# Fitting a minibinder to a DUF1798 family protein

The site on this target, a DUF1798 family protein from Bacillaceae, poses a problem of mixed chemistry. Phenylalanines, valines and a tyrosine lie among acidic and basic side chains, so a binder must cover nonpolar surface while accommodating charges of both signs. The starting design is a helical minibinder of 68 residues that meets the site with its first two helices.

Target sequence: MYEQLRRLTNELLKYNDEILQIAEKAVNSHEQPDFFQQVKPFADAVSQTVEKWRQEALAWIRTERPQHVHSQQIEATSENIEKIVVEAFYPAVKLRRLKQFHQSIDYTLTLVSERLEMRSNQ

Starting binder: YDDDDDEDDDQEIVLKEMLQELKRYLKKNGNKEEAREFIREMVEFMTEKIPGYSEDEIIELVKKALGI

Structure prediction before any mutation:
Amino acid sequence: MYEQLRRLTNELLKYNDEILQIAEKAVNSHEQPDFFQQVKPFADAVSQTVEKWRQEALAWIRTERPQHVHSQQIEATSENIEKIVVEAFYPAVKLRRLKQFHQSIDYTLTLVSERLEMRSNQ
Amino acid sequence: YDDDDDEDDDQEIVLKEMLQELKRYLKKNGNKEEAREFIREMVEFMTEKIPGYSEDEIIELVKKALGI
């Protein structure tokens, strides 16, 4: 039933790690990003996964009512990923703030993954 | 948790950097059809990905950056 949600959650965990790696590289290298070759393709791929994940996670919460996972966390995580996926490419953006978003996103994605493995106790 | 002041600054920074990239691209590329497509793609992307700015605001900022 929720195998696609679990798969999408794992994809976002990997993207969240990639976002941090991109941000650290951008700060260290000072290279200018290429919009068509780097920024747009990555941001679009992440956004497609986030939107599918958001839909599936909200439906899951509505149906299974997993313990300690709420729709507000899903919406906030979706918004935060969309924000930092672009910001990661631009070194003038503060890395410490991006790391705080990364940690918050990782927490919620990990929580969703754990509840799916526990078969969603509520 | 959000810090609203820092968030607005970060998004303005991203927008300014993207407008500078647009300007650099257009100075180097003389192909009018490719330039139009690049502008369209970047305006659409900025509108979708940079909250706090409407499409009209993005278009005006692009026009101003390009001198049109």

All structures and outcomes here are computed predictions, and none has been checked by experiment. Each trial mutates the running best and is compared with it. Mutations always refer to the binder.

## Trial 1: E17M+R24I+E41D

With E17M+R24I+E41D, the design ranks lower than the start. In the starting complex, E17 on helix 1 rests against target Y90, R24 grazes target Q32, and E41 on helix 2 lies against target F36. The mutant has no reliably predicted pose, so its contacts cannot be read and no single mutation can be blamed. All three are dropped.

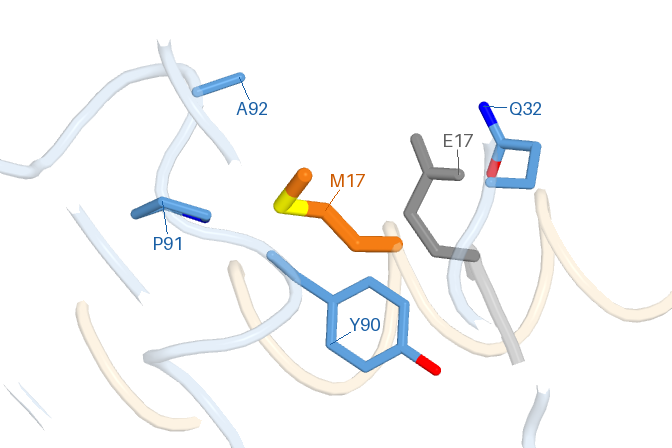
E17M near target Q32, Y90, P91 and A92, with the old side chain in gray, the new one in orange and target residues in blue. Throughout, dashed lines are the polar contacts of just the one model drawn; the description keeps to bonds found in a majority of the models.

## Trial 2: V14A

V14A ranks lower. This helix 1 valine sits against target E87 and Y90, and with alanine the prediction settles on no dependable pose. Removing two methyl groups probably leaves too little side chain to fill the space beside the tyrosine ring. Valine stays.

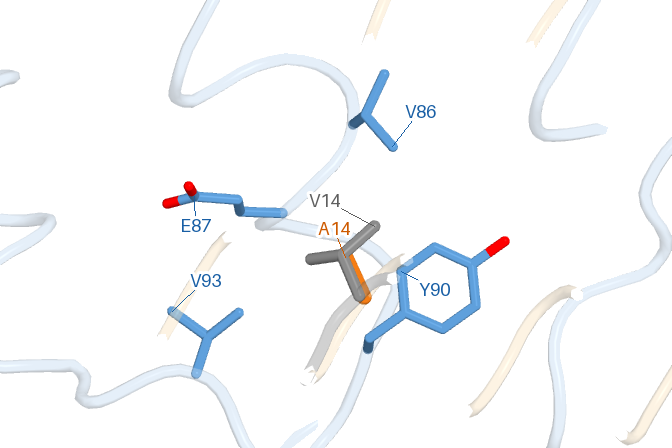
V14A with target V86, E87, Y90 and V93.

## Trial 3: D10M

The design ranks higher with D10M, which becomes the running best. On helix 1, D10 touches target V93 and forms a salt bridge with target R97, but it also puts a negative charge close to target E87. Methionine instead packs against target E87, A92, V93 and K94.

The salt bridge goes, as does a backbone hydrogen bond from binder D3 to target R97. Relief from repulsion and broader packing apparently outweigh those losses. A flexible, uncharged side chain can lie along the carbon portions of charged residues without regard to their sign.

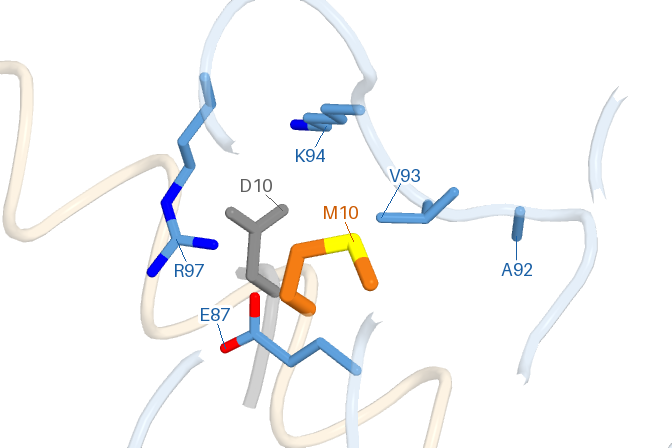
D10M with target E87, A92, V93, K94 and R97.

## Trial 4: I13D

I13D lowers the ranking and is discarded. The helix 1 isoleucine covers target A92, while the aspartate variant cannot be placed with confidence. Alanine's methyl group offers nothing to a carboxylate, so the likely cost is the exchange of a nonpolar contact for a charge that prefers water.

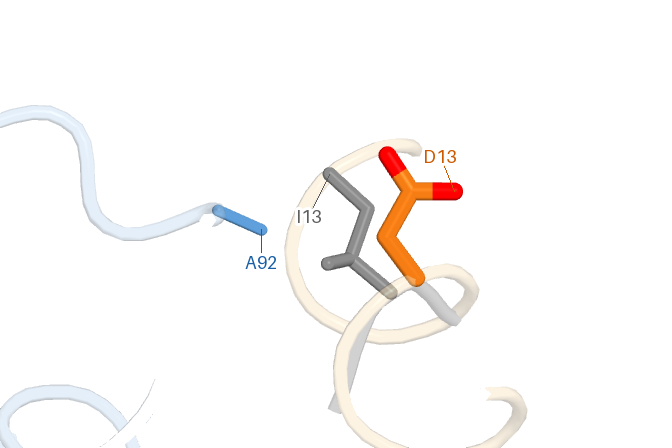
I13D beside target A92.

## Trial 5: E7H

E7H leaves the ranking about where it was. E7, on helix 1, lies against target K83 and forms a salt bridge with it, whereas histidine makes no lasting contact with the target. This suggests that the ion pair contributes little here, as is common for charges exposed to water. The running best keeps E7.

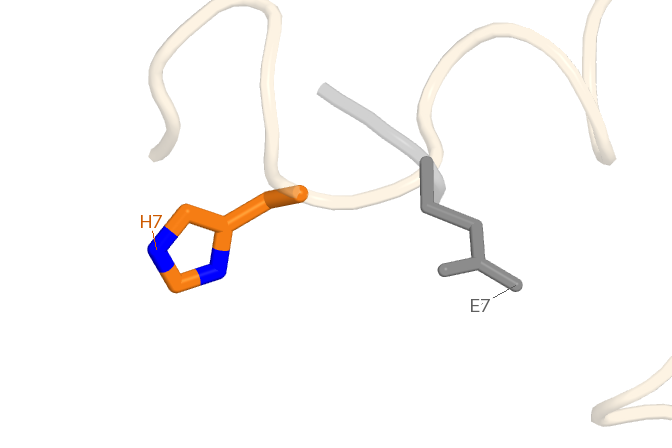
E7H, with the old binder laid onto the new pose and no target residue near enough to be drawn.

## Trial 6: D6E+E7D+K49F

Together, D6E+E7D+K49F rank higher and are carried forward. On helix 1, position 6 trades a salt bridge with target K94 for packing against target R97. The shorter acid at position 7 still pairs with target K83 and now pairs with R97 too.

On helix 2, K49 has a hydrogen bond to target S47, a salt bridge with E82 and a contact with V86. Phenylalanine gives up the polar interactions and settles against target A43, S47, V85 and V86, a mostly nonpolar patch that should suit a ring. Elsewhere, binder E21 stops packing against target D34, and binder E48 comes near the like charge of target D44. The ring is an attractive explanation for the gain, but its share cannot be separated from that of the acids.

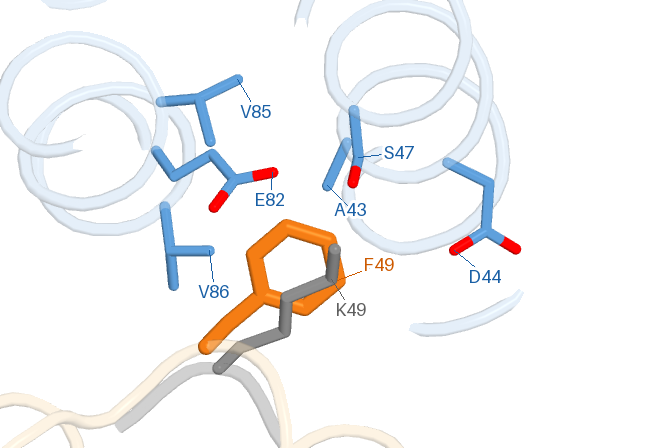
K49F with target A43, D44, S47, E82, V85 and V86.

## Trial 7: F38P+E48K

F38P+E48K ranks higher, giving a new running best. Both positions are on helix 2. F38 touches target F35 and F36, while the smaller proline touches only F36. Binder Y25 and M42 now also reach that ring as binder E41 leaves it, so the packing is redistributed.

At position 48, lysine removes the negative charge near target D44 and hydrogen-bonds to target S47. Either the repacking or the relief of repulsion could account for the improvement.

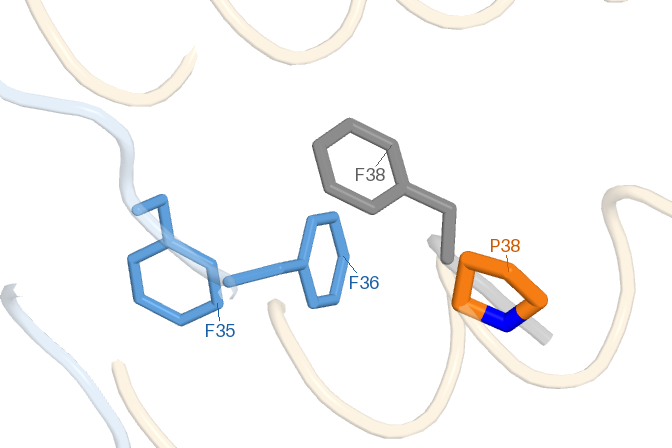
F38P with target F35 and F36.

## Trial 8: D3Q+D9E+M18I+E41Q

The combination D3Q+D9E+M18I+E41Q ranks higher, and all four mutations are kept. On helix 1, position 3 remains marginal, brushing target R97 and F101 instead of R96 and Q100. D9 has no stable partner, but the longer E9 forms a salt bridge with target K94, which binder M10 no longer touches.

Isoleucine at position 18 preserves methionine's contact with target F35, and glutamine at position 41 on helix 2 lies against target K40 as the glutamate does. The added salt bridge is the clearest change, though this trial cannot show that it causes the gain.

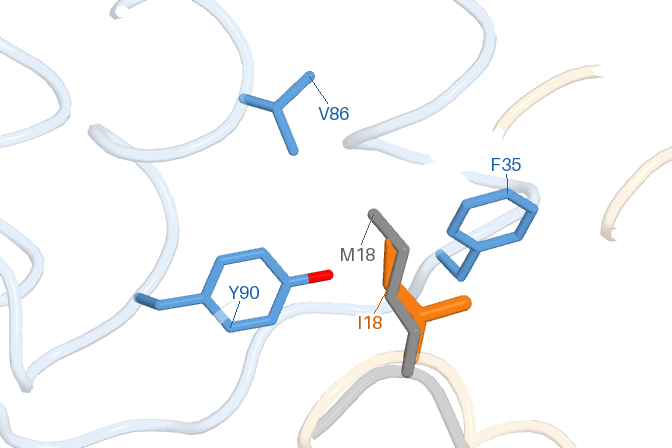
M18I with target F35, V86 and Y90.

## Trial 9: D7L+E9D+E21L+M42F

D7L+E9D+E21L+M42F ranks far lower. L7 loses the salt bridges to target K83 and R97, and the shortened D9 loses the one to K94. Binder E6 also parts from target R96. E21, on helix 1, sits against target F35 and near the like charge of D34, while leucine lies against target Y90 instead. On helix 2, F42 keeps methionine's contact with target F35 but misses F36.

Binder M10 gains target A92 and binder I18 gains Y90, while binder F45 loses V39. With so much changing, the drop has no single identifiable cause. The set is rejected.

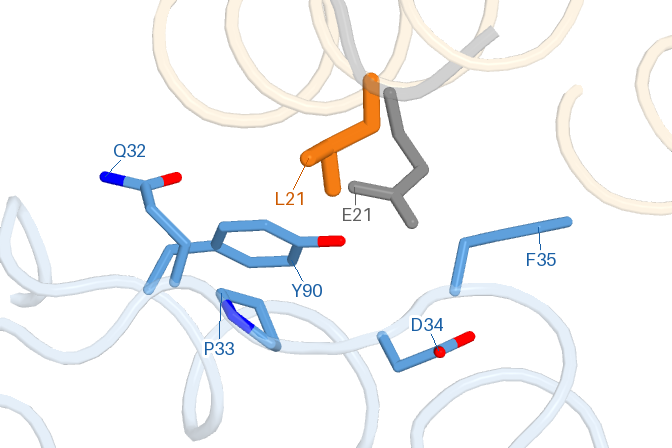
E21L with target Q32, P33, D34, F35 and Y90.

## Trial 10: E21L

On its own, E21L also ranks far lower and is dropped. Leucine keeps the contact with target F35 and removes the negative charge near target D34, which looks favorable on paper. The contacts do not explain the loss. The result does show that this mutation can produce a large drop without the other three from trial 9.

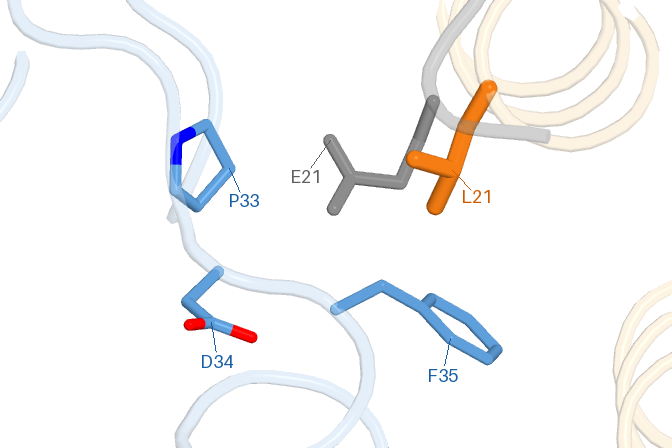
E21L with target P33, D34 and F35.

## Trial 11: Q3E+E9W+E21S

The ranking falls with Q3E+E9W+E21S. E3 has no persistent contact where glutamine brushes target R97 and F101. W9 lies against target K94 but cannot replace the salt bridge, and the small S21 only skims target P33 and F35.

Binder E6 loses its pairing with target R96, while binder M10 and F45 lose target V93 and V39, respectively. The interface thins in several places, any of which could matter. None of these mutations is retained.

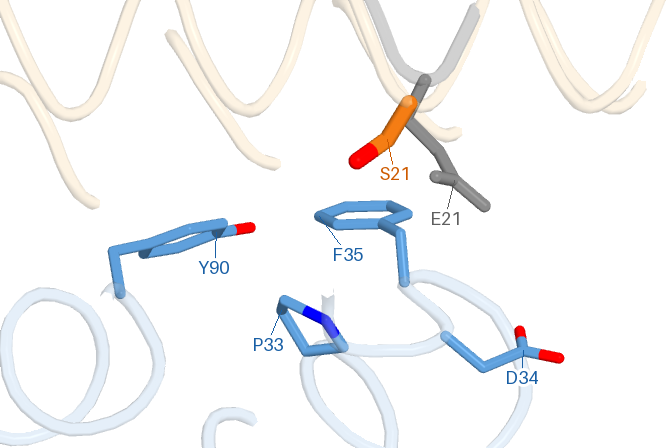
E21S with target P33, D34, F35 and Y90.

## Trial 12: E21F

E21F ranks higher and becomes the running best. Where glutamate touches target F35 and crowds the charge of D34, phenylalanine spreads across target D34, F35 and F36. Binder E6 gains a salt bridge with target R97, and binder M10 loses contact with target V93.

Leucine removes the same charge yet fares much worse, so neutrality and hydrophobicity alone cannot be the explanation. More plausibly, the broad, flat ring has the shape and reach to meet both target phenylalanines.

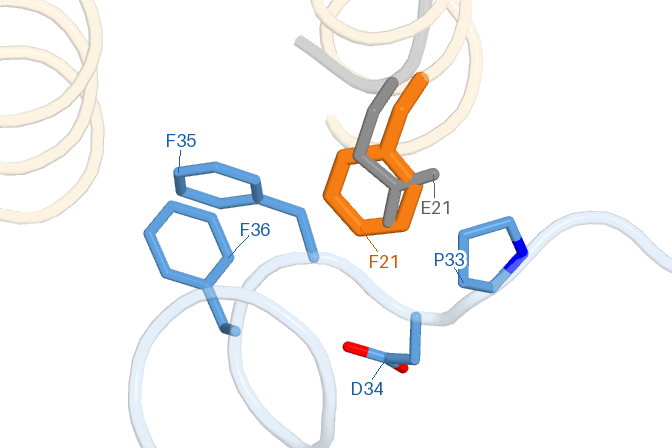
E21F with target P33, D34, F35 and F36.

## Trial 13: F21N

F21N ranks lower. Asparagine still touches target F35 and adds a hydrogen bond to target Y90, but it gives up the ring's contacts with D34 and F36. Binder F45 also slips off target V39. The hydrogen bond seems a poor exchange for the lost packing, and F21 stays.

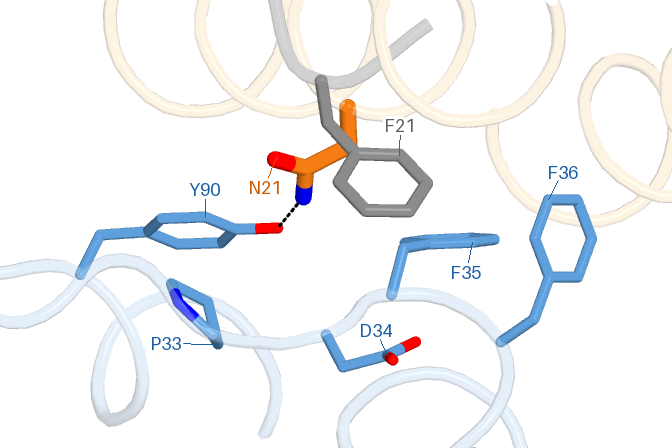
F21N with target P33, D34, F35, F36 and Y90.

## Trial 14: F21D+M42A

The pair F21D+M42A ranks about level with the running best. D21 retains only target F35 from the ring's contacts. A42 scarcely reaches F35, whereas methionine lies against both target F35 and F36. Binder F45 again loses target V39.

Meanwhile, binder L22 comes into contact with target F36, perhaps using room freed by the smaller side chains and making up for some of the loss. With no clear gain, the pair is not adopted.

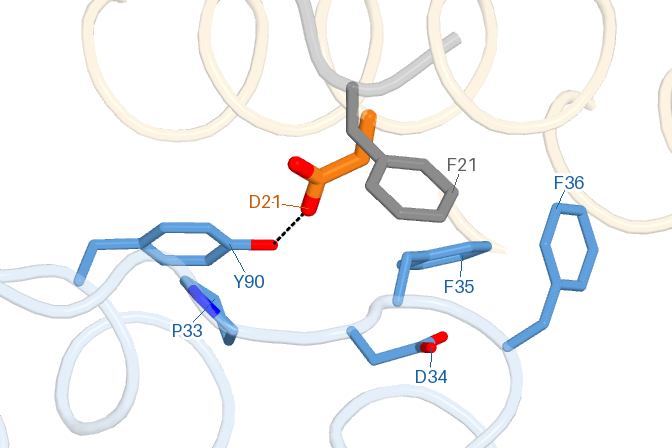
F21D, made together with M42A, with target P33, D34, F35, F36 and Y90.

## Trial 15: F21D

Made alone, F21D ranks lower and is set aside. Aspartate again touches only target F35, and binder F45 again loses target V39, but this time binder L22 gains no contact with F36.

The only sequence difference from trial 14 is at position 42, so M42A offsets the cost of F21D in these predictions. It may do so by letting L22 cover target F36. What a mutation costs can depend on its neighbors.

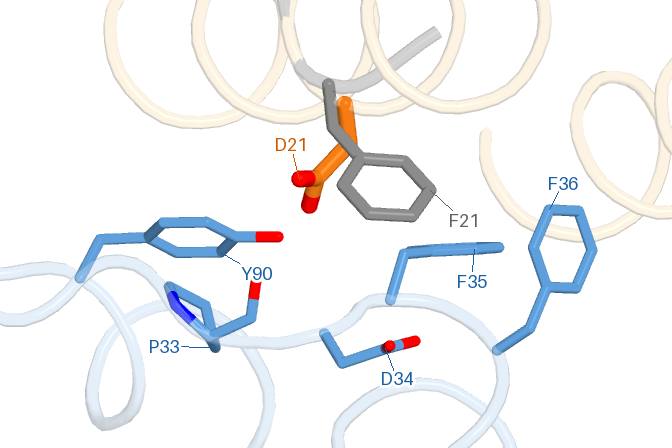
F21D, made alone, with target P33, D34, F35, F36 and Y90.

## Trial 16: D4A+F21Q+M42A+V62A

D4A+F21Q+M42A+V62A ranks much the same as the running best, which is kept. Position 4 on helix 1 and position 62 on helix 3 make no consistent target contact before or after. Q21 leaves target D34 and F36, packs against F35 and Y90, and hydrogen-bonds to Y90 and the backbone of target P33. A42 touches only target F35, and binder F45 loses V39.

As in trial 14, binder L22 reaches target F36. This supports the idea that another residue can cover that ring, although the new hydrogen bonds may also help.

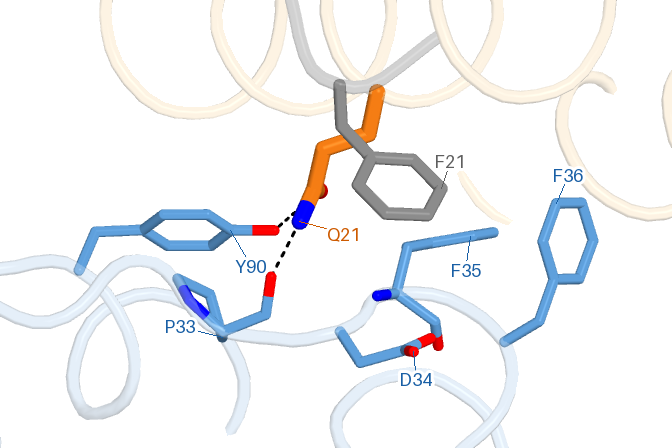
F21Q with target P33, D34, F35, F36 and Y90.

## Trial 17: N31S

N31S makes little difference to the ranking and is not kept. Position 31 lies in a binder loop, and neither side chain engages the target in a sustained way. A swap between small polar residues there would be expected to matter little.

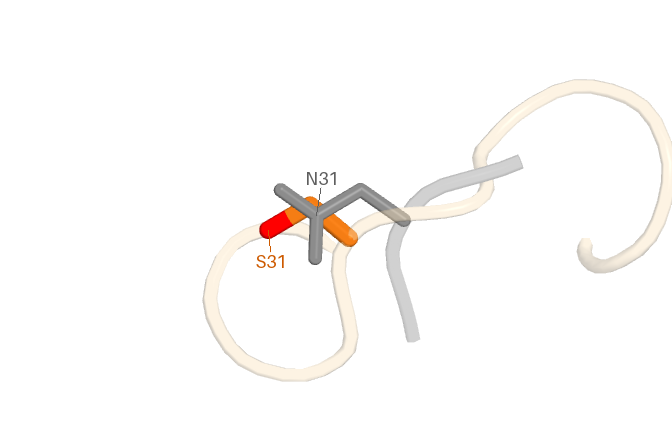
N31S, with no target residue near enough to be drawn.

## The best design and what the target wants

The overall best is the design from trial 12, which ranks far higher than the start and has a confidently predicted interface. It carries D3Q+D6E+E7D+D9E+D10M+M18I+E21F+F38P+E41Q+E48K+K49F.

Final binder: YDQDDEDDEMQEIVLKEILQFLKRYLKKNGNKEEAREPIRQMVEFMTKFIPGYSEDEIIELVKKALGI

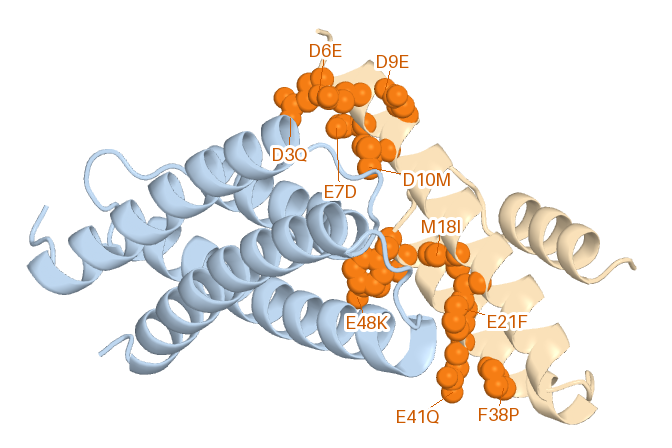
The whole final complex, with the target in pale blue, the binder in pale orange and side chains that differ from the start as orange spheres.

The predictions favor close packing around target F35 and F36, supplied by binder I18, F21, Y25, P38 and M42. Position 21 does best with phenylalanine among the single changes tried. Polar residues there draw level only in designs that also carry M42A, where L22 reaches target F36.

Along helix 1, the predictions favor uncharged methionine at position 10 beside target E87, with nonpolar I13 on target A92 and V14 against target E87 and Y90. On helix 2, the aromatic F45 and F49 cover the surface around target A43 and V86, and K48 hydrogen-bonds to target S47. F49 and K48 arrive with other mutations and F45 is never varied, so their individual worth is uncertain.

Acids at binder positions 6, 7 and 9 complement target K83, K94, R96 and R97, though the salt bridge at position 7 appears dispensable when tested alone. The changes to avoid, according to the predictions, are shrinking V14 to alanine, putting an acid at position 10 or 13, and placing leucine at position 21 or exchanging its ring for a small polar residue with no compensating change nearby.